Minibinder design against a Cyanovirin-N domain-containing protein

The target was a Cyanovirin-N domain-containing protein from the Colletotrichum orchidearum species complex.

Target sequence: MKAINALVLPALLANGALAGFSGFMGNCKFMAFSRGKDEKNPAIIYECPLKDGAEWPHISCSMVQLNDCFANRGGKLVISERGNFGHSCENCRYDPDNGVLDCQCGDGAGGKKDTYIWIGESVRTAAYGKVHCYGIIPGANCNF

Starting binder, the first reference: MRWENLEEQLEAAKDDDEKMRDLVLDVFFILYDNPGSIDKSVLREILDFADKHPDEFSPNFKEFLKKRLEE

Co-folded model of the target and the binder:
């Protein structure tokens, strides 16, 4: 009788969902944003402790392919497993201070729209310092 | 070894920013497992590229590389 309780949710989501979708951002360091081949495969790289308070070498990094986390629907970024938004969006940028992905996405009618999404709506921390969406950890993994 | 021929890869990537970005990330992941495994001349060129692309490579990323260069 807890998971829906607001107080429990902030604790379980590592301050991510209720403490302002910044849980992994609060516990992890942003390392890089890659736009990938032809700028169609944007990815983020974060470095996280294996558990709270851990320091090197007990730190892991993750490369999250954002195409696995979001889709473009009519020029709007939305959460979607393997949504492949990057193939219909361009000029994507990532603001690590706010966790915002910003792109120009095709609207399905020949136009493009400016759109953004807070990546914490889909991207989560997991055990062993991994960052992922939908349990997918694409690309290279860093060791600990 | 994935870092074999890194100098050849670097030379091939000099005129292709996309290849260079891939190489920068490859070097970063290699160094995570293997501190001190990358020639310092390669590291300096990787760091120089990262400095020119701050929208892609954070201060944390560059600090990581600088630490490895000092080792």
């Amino acid at each position: 009788m807890k998971a829906i309780n607001a107080l429990v949710l902030p604790a379980l989501l590592a301050n991510g969902a209720l403490a302002g979708f910044s849980g992994f951002m609060g516990n992890c360091k942003f390392m890089a944003f890659s736009r990938g081949k032809d700028e169609k495969n944007p990815a983020i790289i974060y470095e996280c402790p294996l558990k709270d308070g851990a320091e090197w070498p007990h730190i892991s990094c993750s490369m999250v392919q954002l195409n696995d986390c979001f889709a473009n629907r009519g020029g709007k970024l939305v959460i979607s497993e393997r949504g492949n938004f990057g193939h219909s969006c361009e000029n994507c940028r990532y603001d690590p201070d706010n966790g915002v992905l910003d792109c120009q996405c095709g609207d399905g009618a020949g136009g493009k729209k400016d759109t953004y999404i807070w990546i914490g709506e889909s991207v989560r921390t997991a055990a062993y310092g991994k960052v992922h969406c939908y349990g997918i950890i694409p690309g290279a993994n860093c060791n600990f | 070894m994935r870092w074999e021929n890194l100098e050849e890869q670097l030379e091939a990537a000099k005129d292709d920013d996309e290849k260079m970005r891939d190489l920068v990330l490859d070097v970063f992941f290699i160094l995570y497992d293997n501190p001190g495994s990358i020639d310092k001349s390669v590291l300096r060129e990787i760091l120089d590229f990262a400095d020119k692309h701050p929208d892609e490579f954070s201060p944390n990323f560059k600090e990581f590389l600088k630490k490895r260069l000092e080792e």

All structures and binding changes came from a computational model assessing predicted interfaces, not from measurement.

1. Binder phenylalanine 29 was changed to leucine and aspartate 33 to tyrosine in helix 2, and phenylalanine 61 to leucine in helix 4. On the target, Phe29 had covered Ile45, Cys61, Met63, Ala140 and Cys142, Asp33 had hydrogen-bonded to Asn143, and Phe61 had touched Met31 and Ala32. Predicted affinity fell sharply. The mutant could not be placed reliably, perhaps because both helices lost aromatic packing at once.

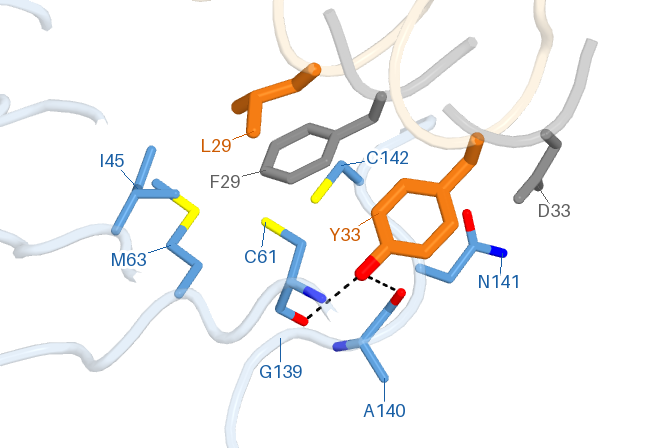
Phenylalanine 29 to leucine and aspartate 33 to tyrosine near target Ile45, Met63 and Cys142, with old side chains gray, new ones orange and target residues blue. Only one of the repeated predictions is pictured each time, with dashes for its possible hydrogen bonds; the description keeps to bonds found in a majority of the models.

2. In helix 4, binder asparagine 60 was changed to arginine. Asn60 had rested against target Lys29 and Met31 and hydrogen-bonded to the Phe30 backbone. The mutant scored below the reference. Arginine traded that bond for a salt bridge with target Glu47, while binder Phe29 left target Cys61. In this setting, the new charge pair apparently did not repay the losses.

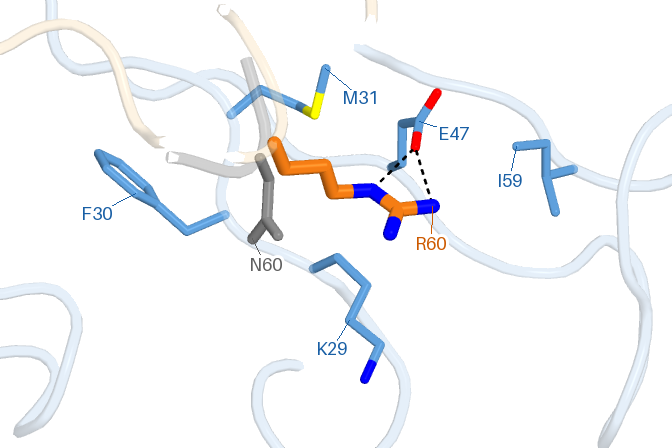
Asparagine 60 to arginine beside target Lys29, Phe30, Met31 and Glu47.

3. Binder asparagine 34, a loop residue with no lasting target contact, was changed to lysine. Predicted affinity was essentially unchanged, and the reference was retained. Lysine found no partner either. Binder Tyr32 gained contact with target Ile59, and binder Asp33 lost a hydrogen bond to target Asn143, suggesting that this bond mattered little.

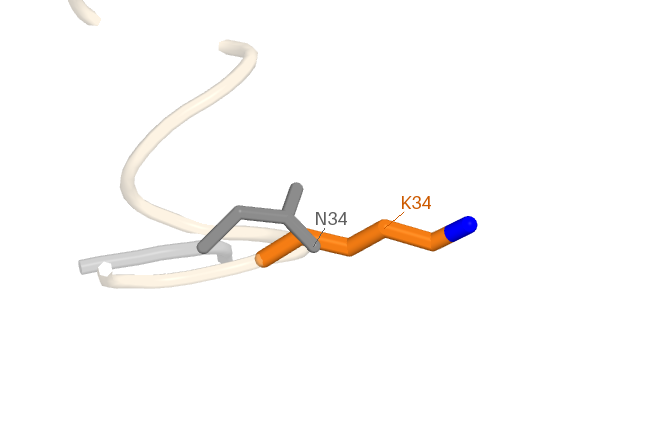
Asparagine 34 to lysine, with no target residue near enough to show.

4. Binder leucine 25 was changed to phenylalanine and phenylalanine 28 to tyrosine in helix 2, and aspartate 55 to arginine in a loop. The first two had touched target Ile45 and Met31, respectively, and Asp55 had paired with target Arg35. The combination was expected to hurt. Phe25 spread onto target Ala32 and Ser34, and Tyr28 hydrogen-bonded to target Glu47. However, Arg55 lay near target Arg93 and binder Arg21 near target Arg35, so repulsion may have outweighed the gains.

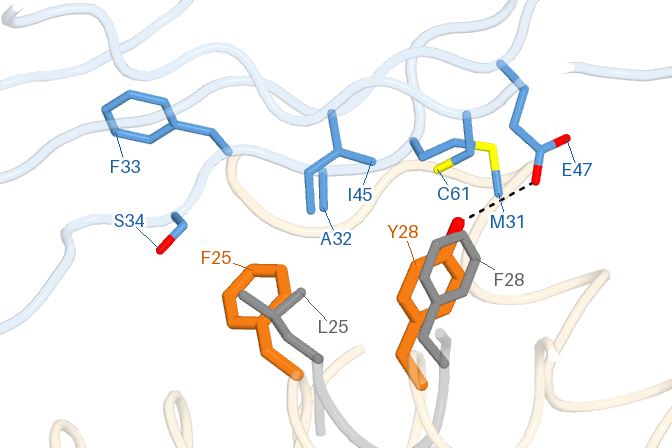
Leucine 25 to phenylalanine and phenylalanine 28 to tyrosine near target Met31, Ser34, Ile45 and Glu47.

5. Binder phenylalanine 29 was changed to methionine, tyrosine 32 to methionine and phenylalanine 61 to valine. The phenylalanines had covered patches around target Met63 and Met31, while Tyr32, in helix 2, had hydrogen-bonded to target Glu47 and touched Cys61 and Cys142. This was expected to be a much weaker binder. No dependable arrangement emerged, plausibly because so much ring surface had been removed.

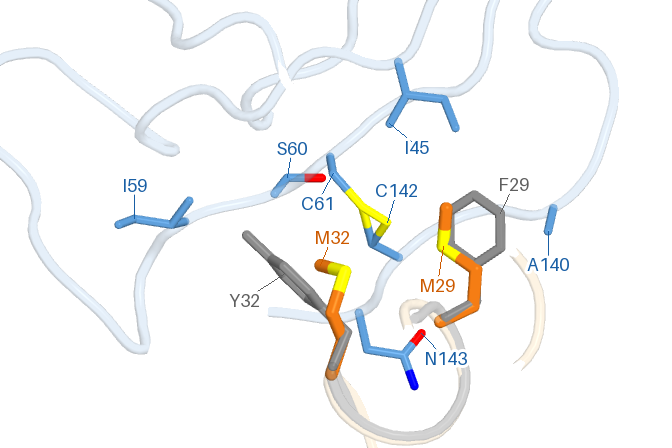
Phenylalanine 29 to methionine and tyrosine 32 to methionine, overlaid on the reference pose near target Ile45, Cys61 and Cys142.

6. Binder glutamate 18 was changed to aspartate and aspartate 33 to glutamate in helix 2, and glutamate 56 to leucine in a loop. On the target, Glu18 had contacted Lys37 and the Asp38 backbone, Asp33 had bonded to Asn143, and Glu56 had held Arg35 and the Phe33 backbone. Predicted affinity fell. Leu56 kept the backbone bond without the salt bridge, Glu33 only grazed the target, and Asp18 sat near the like-charged target Glu39. Poorer polar pairing probably contributed.

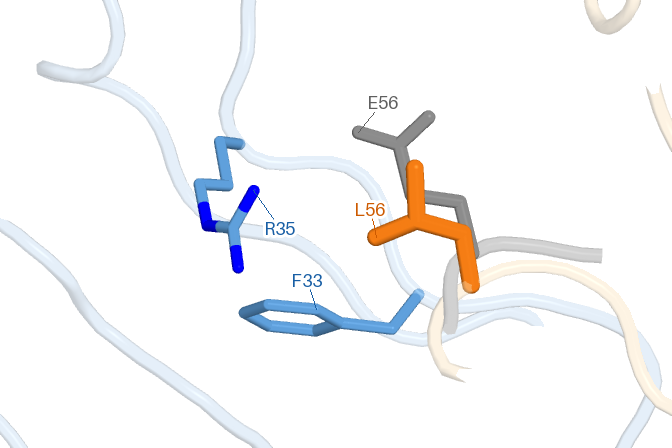
Glutamate 56 to leucine beside target Phe33 and Arg35.

7. Binder leucine 25 was changed to arginine, phenylalanine 29 to tyrosine and phenylalanine 61 to tyrosine. The old residues had met nonpolar target side chains, including Ile45, Met63 and Met31. The mutant scored far below the reference. Its position on the target was uncertain, but burying a charge and hydroxyl groups against this surface may have been costly.

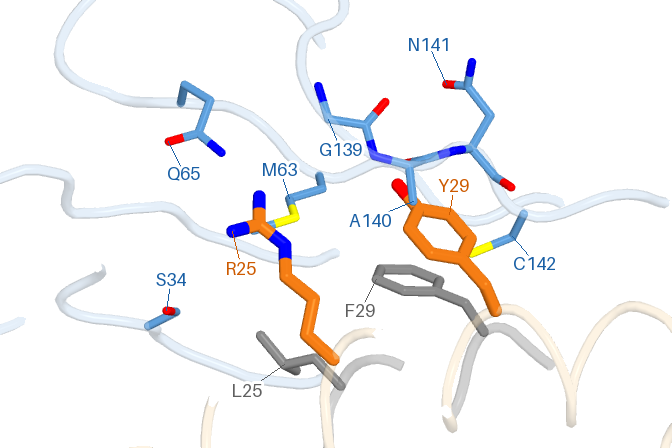
Phenylalanine 29 to tyrosine and leucine 25 to arginine, overlaid on the reference pose near target Ser34, Met63 and Cys142.

8. Binder proline 35, a loop residue that only brushed target Trp56, was changed to glycine. The change was predicted to diminish binding. Glycine made no stable contact, and binder Asp33 lost the same hydrogen bond as in mutant 3. The contacts did not explain the result, though a floppier loop might.

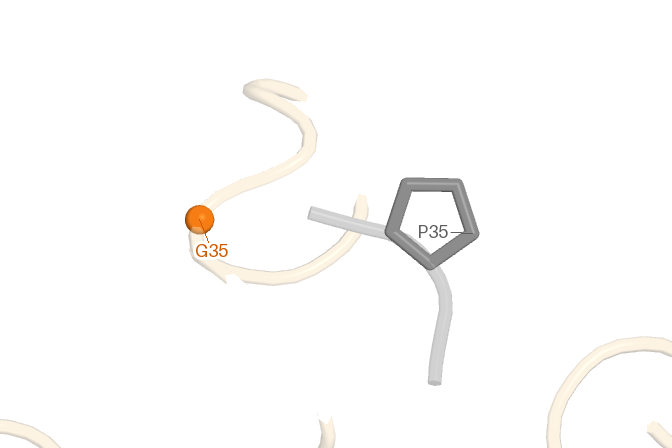
Proline 35 to glycine, with the old binder overlaid on the new pose and no target residue in range.

9. Binder tyrosine 32 was changed to arginine. The tyrosine had hydrogen-bonded to target Glu47 and leaned on Cys61 and Cys142. Predicted affinity rose, and this mutant became the reference. Arg32 formed a salt bridge with target Glu47, bonded to the Ile59 backbone and still touched Cys61, while binder Arg2 reached target Phe144. A long, positive side chain probably complemented the acidic Glu47 better than a neutral hydroxyl had.

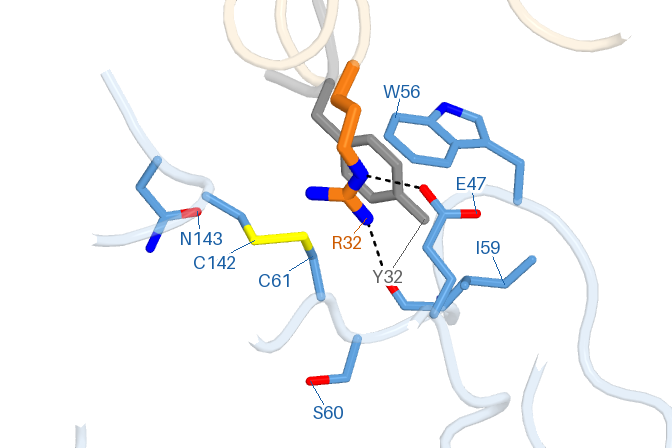
Tyrosine 32 to arginine among target Glu47, Ile59, Cys61 and Cys142.

10. Along helix 2, binder glutamate 18 was changed to valine, arginine 21 to asparagine and aspartate 33 to glycine. Glu18 had contacted target Lys37 and the backbone of the like-charged Asp38. Arg21 had only skimmed target Glu39, and Asp33 target Asn143 and Phe144. The changes were predicted to boost binding and were all carried forward. Val18 lay against target Lys37 and Glu39, and Asn21 hydrogen-bonded to the backbones of target Phe33 and Arg35, although binder Asp55 lost its salt bridge. The new bonds and reduced repulsion may both have contributed.

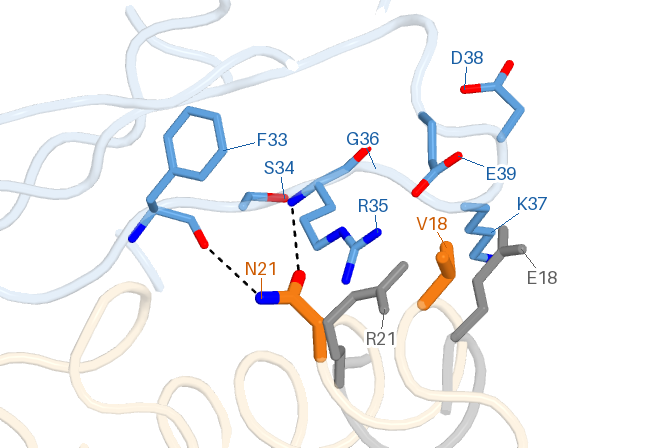
Glutamate 18 to valine and arginine 21 to asparagine beside target Phe33, Arg35, Lys37 and Glu39.

11. In helix 2, binder aspartate 22 was changed to serine, leucine 25 to glutamate and aspartate 26 to glutamate. On the target, Asp22 had touched Lys37, Leu25 had met Ser34 and Ile45, and Asp26 had reached Phe144. The set was expected to hurt badly. No trustworthy pose was found. A charge beside the nonpolar Ile45 was one possible cause, but it was not tested alone.

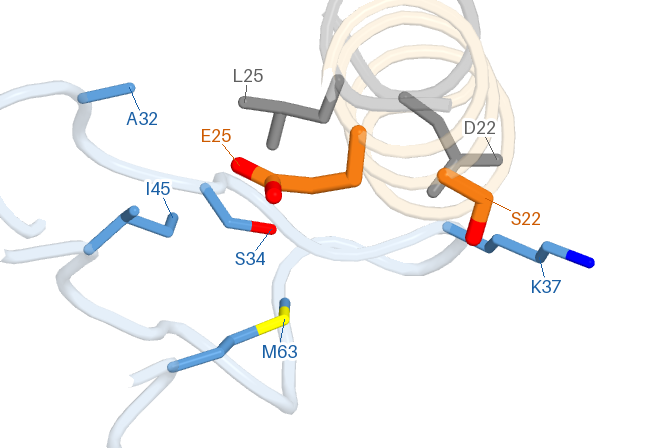
Leucine 25 to glutamate and aspartate 22 to serine, overlaid on the reference pose near target Ser34, Lys37 and Ile45.

12. Binder leucine 25 was changed to valine, phenylalanine 29 to leucine and asparagine 60 to arginine. On the target, Leu25 had touched Ser34 and Ile45, Phe29 had covered Ile45, Met63, Cys142 and Phe144, and Asn60 had contacted Lys29, Phe30 and Met31. The mutant scored above the reference and replaced it. Both smaller residues released target Ile45, which binder Phe28 picked up, and Arg60 paired with target Glu47. Since Arg60 alone had scored below the reference in mutant 2, repacking or the intervening changes may have made it easier to accommodate.

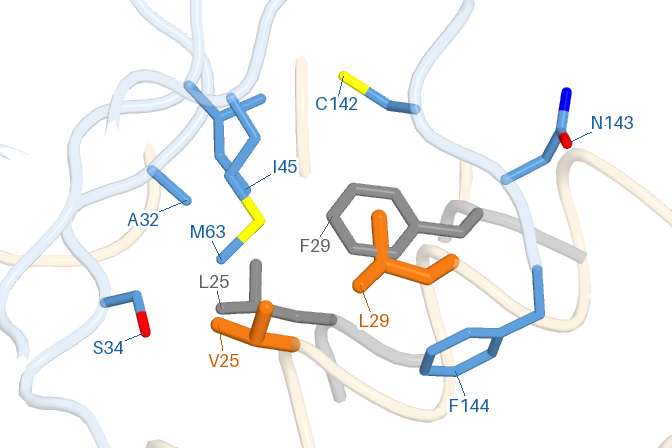
Phenylalanine 29 to leucine and leucine 25 to valine near target Ser34, Ile45, Met63 and Phe144.

13. Binder aspartate 55 was changed to serine, glutamate 56 to glutamine and phenylalanine 61 to valine. Asp55 had grazed target Tyr94, Glu56 had held target Arg35 and Phe33, and Phe61 had covered target Met31 and Ala32. Predicted affinity fell steeply. As with every earlier mutant lacking Phe61, the complex could not be modelled with confidence. Losing that ring, the charge at position 56, or both could have been responsible.

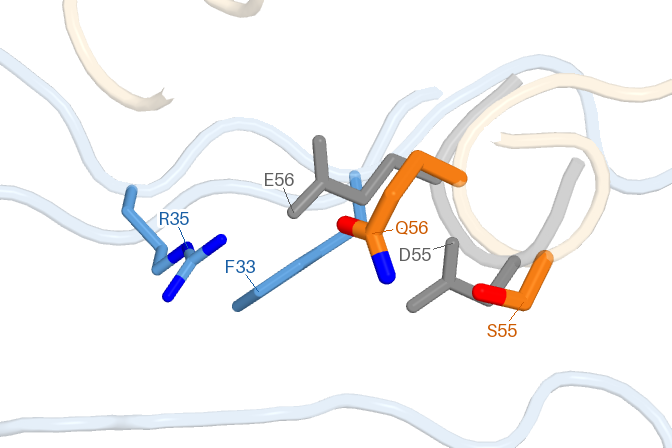
Glutamate 56 to glutamine and aspartate 55 to serine beside target Phe33 and Arg35.

14. Binder arginine 32 was changed to isoleucine. Arg32 had paired with target Glu47, bonded to the Asn141 backbone and touched Cys61, Cys142 and Asn143. The mutant was expected to be a weaker binder. Isoleucine reached only target Cys142, and neighbouring helix 2 residues lost packing. It seemed to lack the length and charge suited to this site.

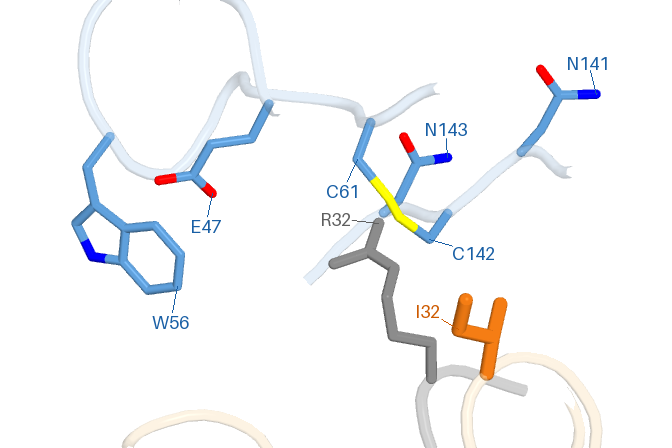
Arginine 32 to isoleucine among target Glu47, Cys61, Asn141 and Cys142.

15. Binder glutamate 56 was changed to leucine. Glu56 had formed a salt bridge with target Arg35 and a backbone hydrogen bond with target Phe33. This was predicted to diminish binding greatly. Of those contacts only the backbone bond survived, and binder Asn21 also stopped packing against target Arg35, pointing to the charge pair as an anchor. The same change may have cost less in mutant 6 because binder Asp55 could then still pair with that arginine.

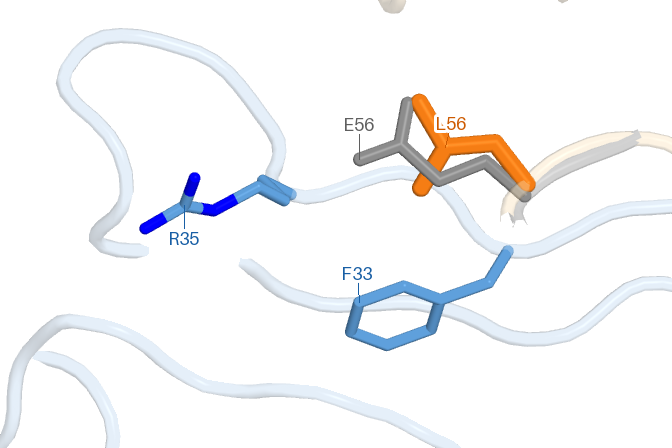
Glutamate 56 to leucine next to target Phe33 and Arg35.

16. Binder aspartate 26 was changed to glutamate, arginine 32 to tyrosine and serine 58 to glycine. Asp26 had touched target Phe144, Arg32 had paired with target Glu47, and the loop residue Ser58 had hydrogen-bonded to the backbones of target Phe30 and Met31. The mutant scored far below the reference. Glu26 made no lasting contact, Tyr32 offered a hydrogen bond in place of the salt bridge, and Gly58 kept only its backbone bond to target Met31. These losses probably added up.

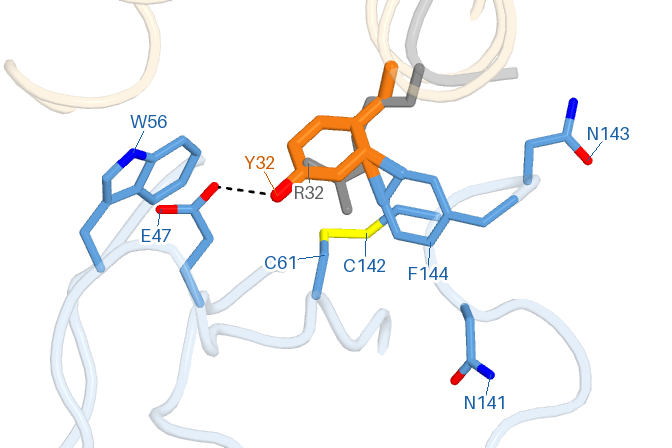
Arginine 32 to tyrosine near target Glu47, Cys61 and Cys142.

17. Binder arginine 60 was changed to leucine. Arg60 had lain along target Lys29 and Met31 and paired with Glu47. The change was expected to hurt. Leucine preserved the local packing but not the salt bridge, and binder Asp26 and Ile30 left target Phe144. The charge thus appeared useful in this reference, although arginine had not suited the starting binder.

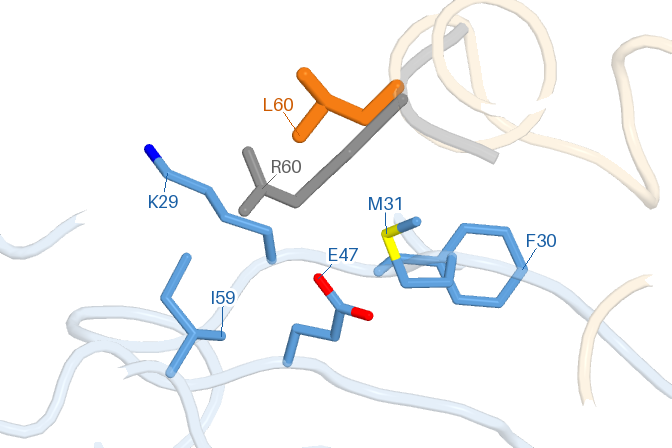
Arginine 60 to leucine beside target Lys29, Met31 and Glu47.

18. In helix 2, binder aspartate 17 was changed to glutamine, leucine 29 to methionine and arginine 32 to glutamine. On the target, Asp17 had brushed Arg35, Leu29 had covered Met63, Cys142 and Phe144, and Arg32 had paired with Glu47. A much weaker binder was expected. Gln17 had no steady partner, Met29 met target Met63 and Ala140, and Gln32 contacted target Asn141 and Asn143. The missing salt bridge likely contributed, as in mutant 14.

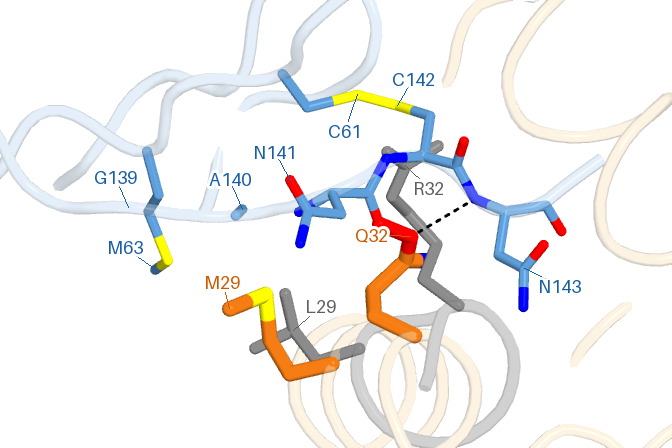
Arginine 32 to glutamine and leucine 29 to methionine near target Met63, Ala140, Asn141 and Asn143.

The best design was mutant 12, which scored far above the start. It carried Val18, Asn21, Val25, Leu29, Arg32, Gly33 and Arg60, and its interface was predicted with confidence.

Final binder sequence: MRWENLEEQLEAAKDDDVKMNDLVVDVFLILRGNPGSIDKSVLREILDFADKHPDEFSPRFKEFLKKRLEE

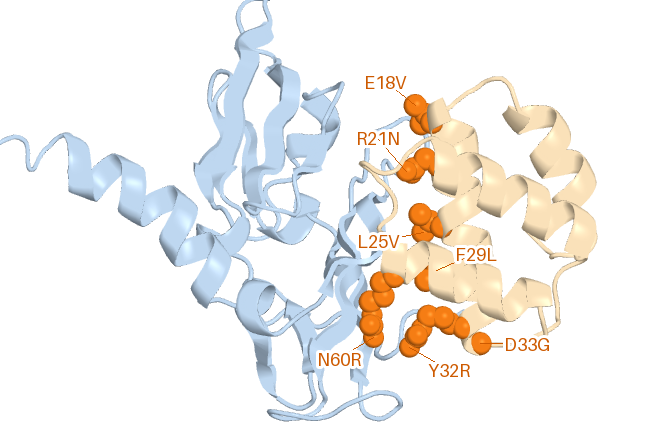
The whole final complex, with the target pale blue, the binder pale orange and side chains that differ from the start as orange spheres.

Against this target, the predictions favored nonpolar packing flanked by complementary charges. Single changes gave the clearest support to an acidic residue at binder position 56, facing target Arg35, and a long, positive one at 32, facing target Glu47. Arginine at 60 also reached Glu47, but was favored only in the later design. Proline was preferred to glycine at binder position 35.

Evidence elsewhere came from combined changes and was less certain. The favored binder had aromatic rings at 28 and 61 around target Met31, and modest hydrophobic side chains at 25, against target Ser34, and at 29, against target Met63, Cys142 and Phe144. Small polar residues at 21 and 58 hydrogen-bonded to the target backbone, and an uncharged residue at 18 faced the target loop bearing Asp38 and Glu39. The predictions argued against removing the salt bridges at 32 and 56 and, more tentatively, against replacing binder Phe61, putting a charge at 25, or bringing like charges together across the interface.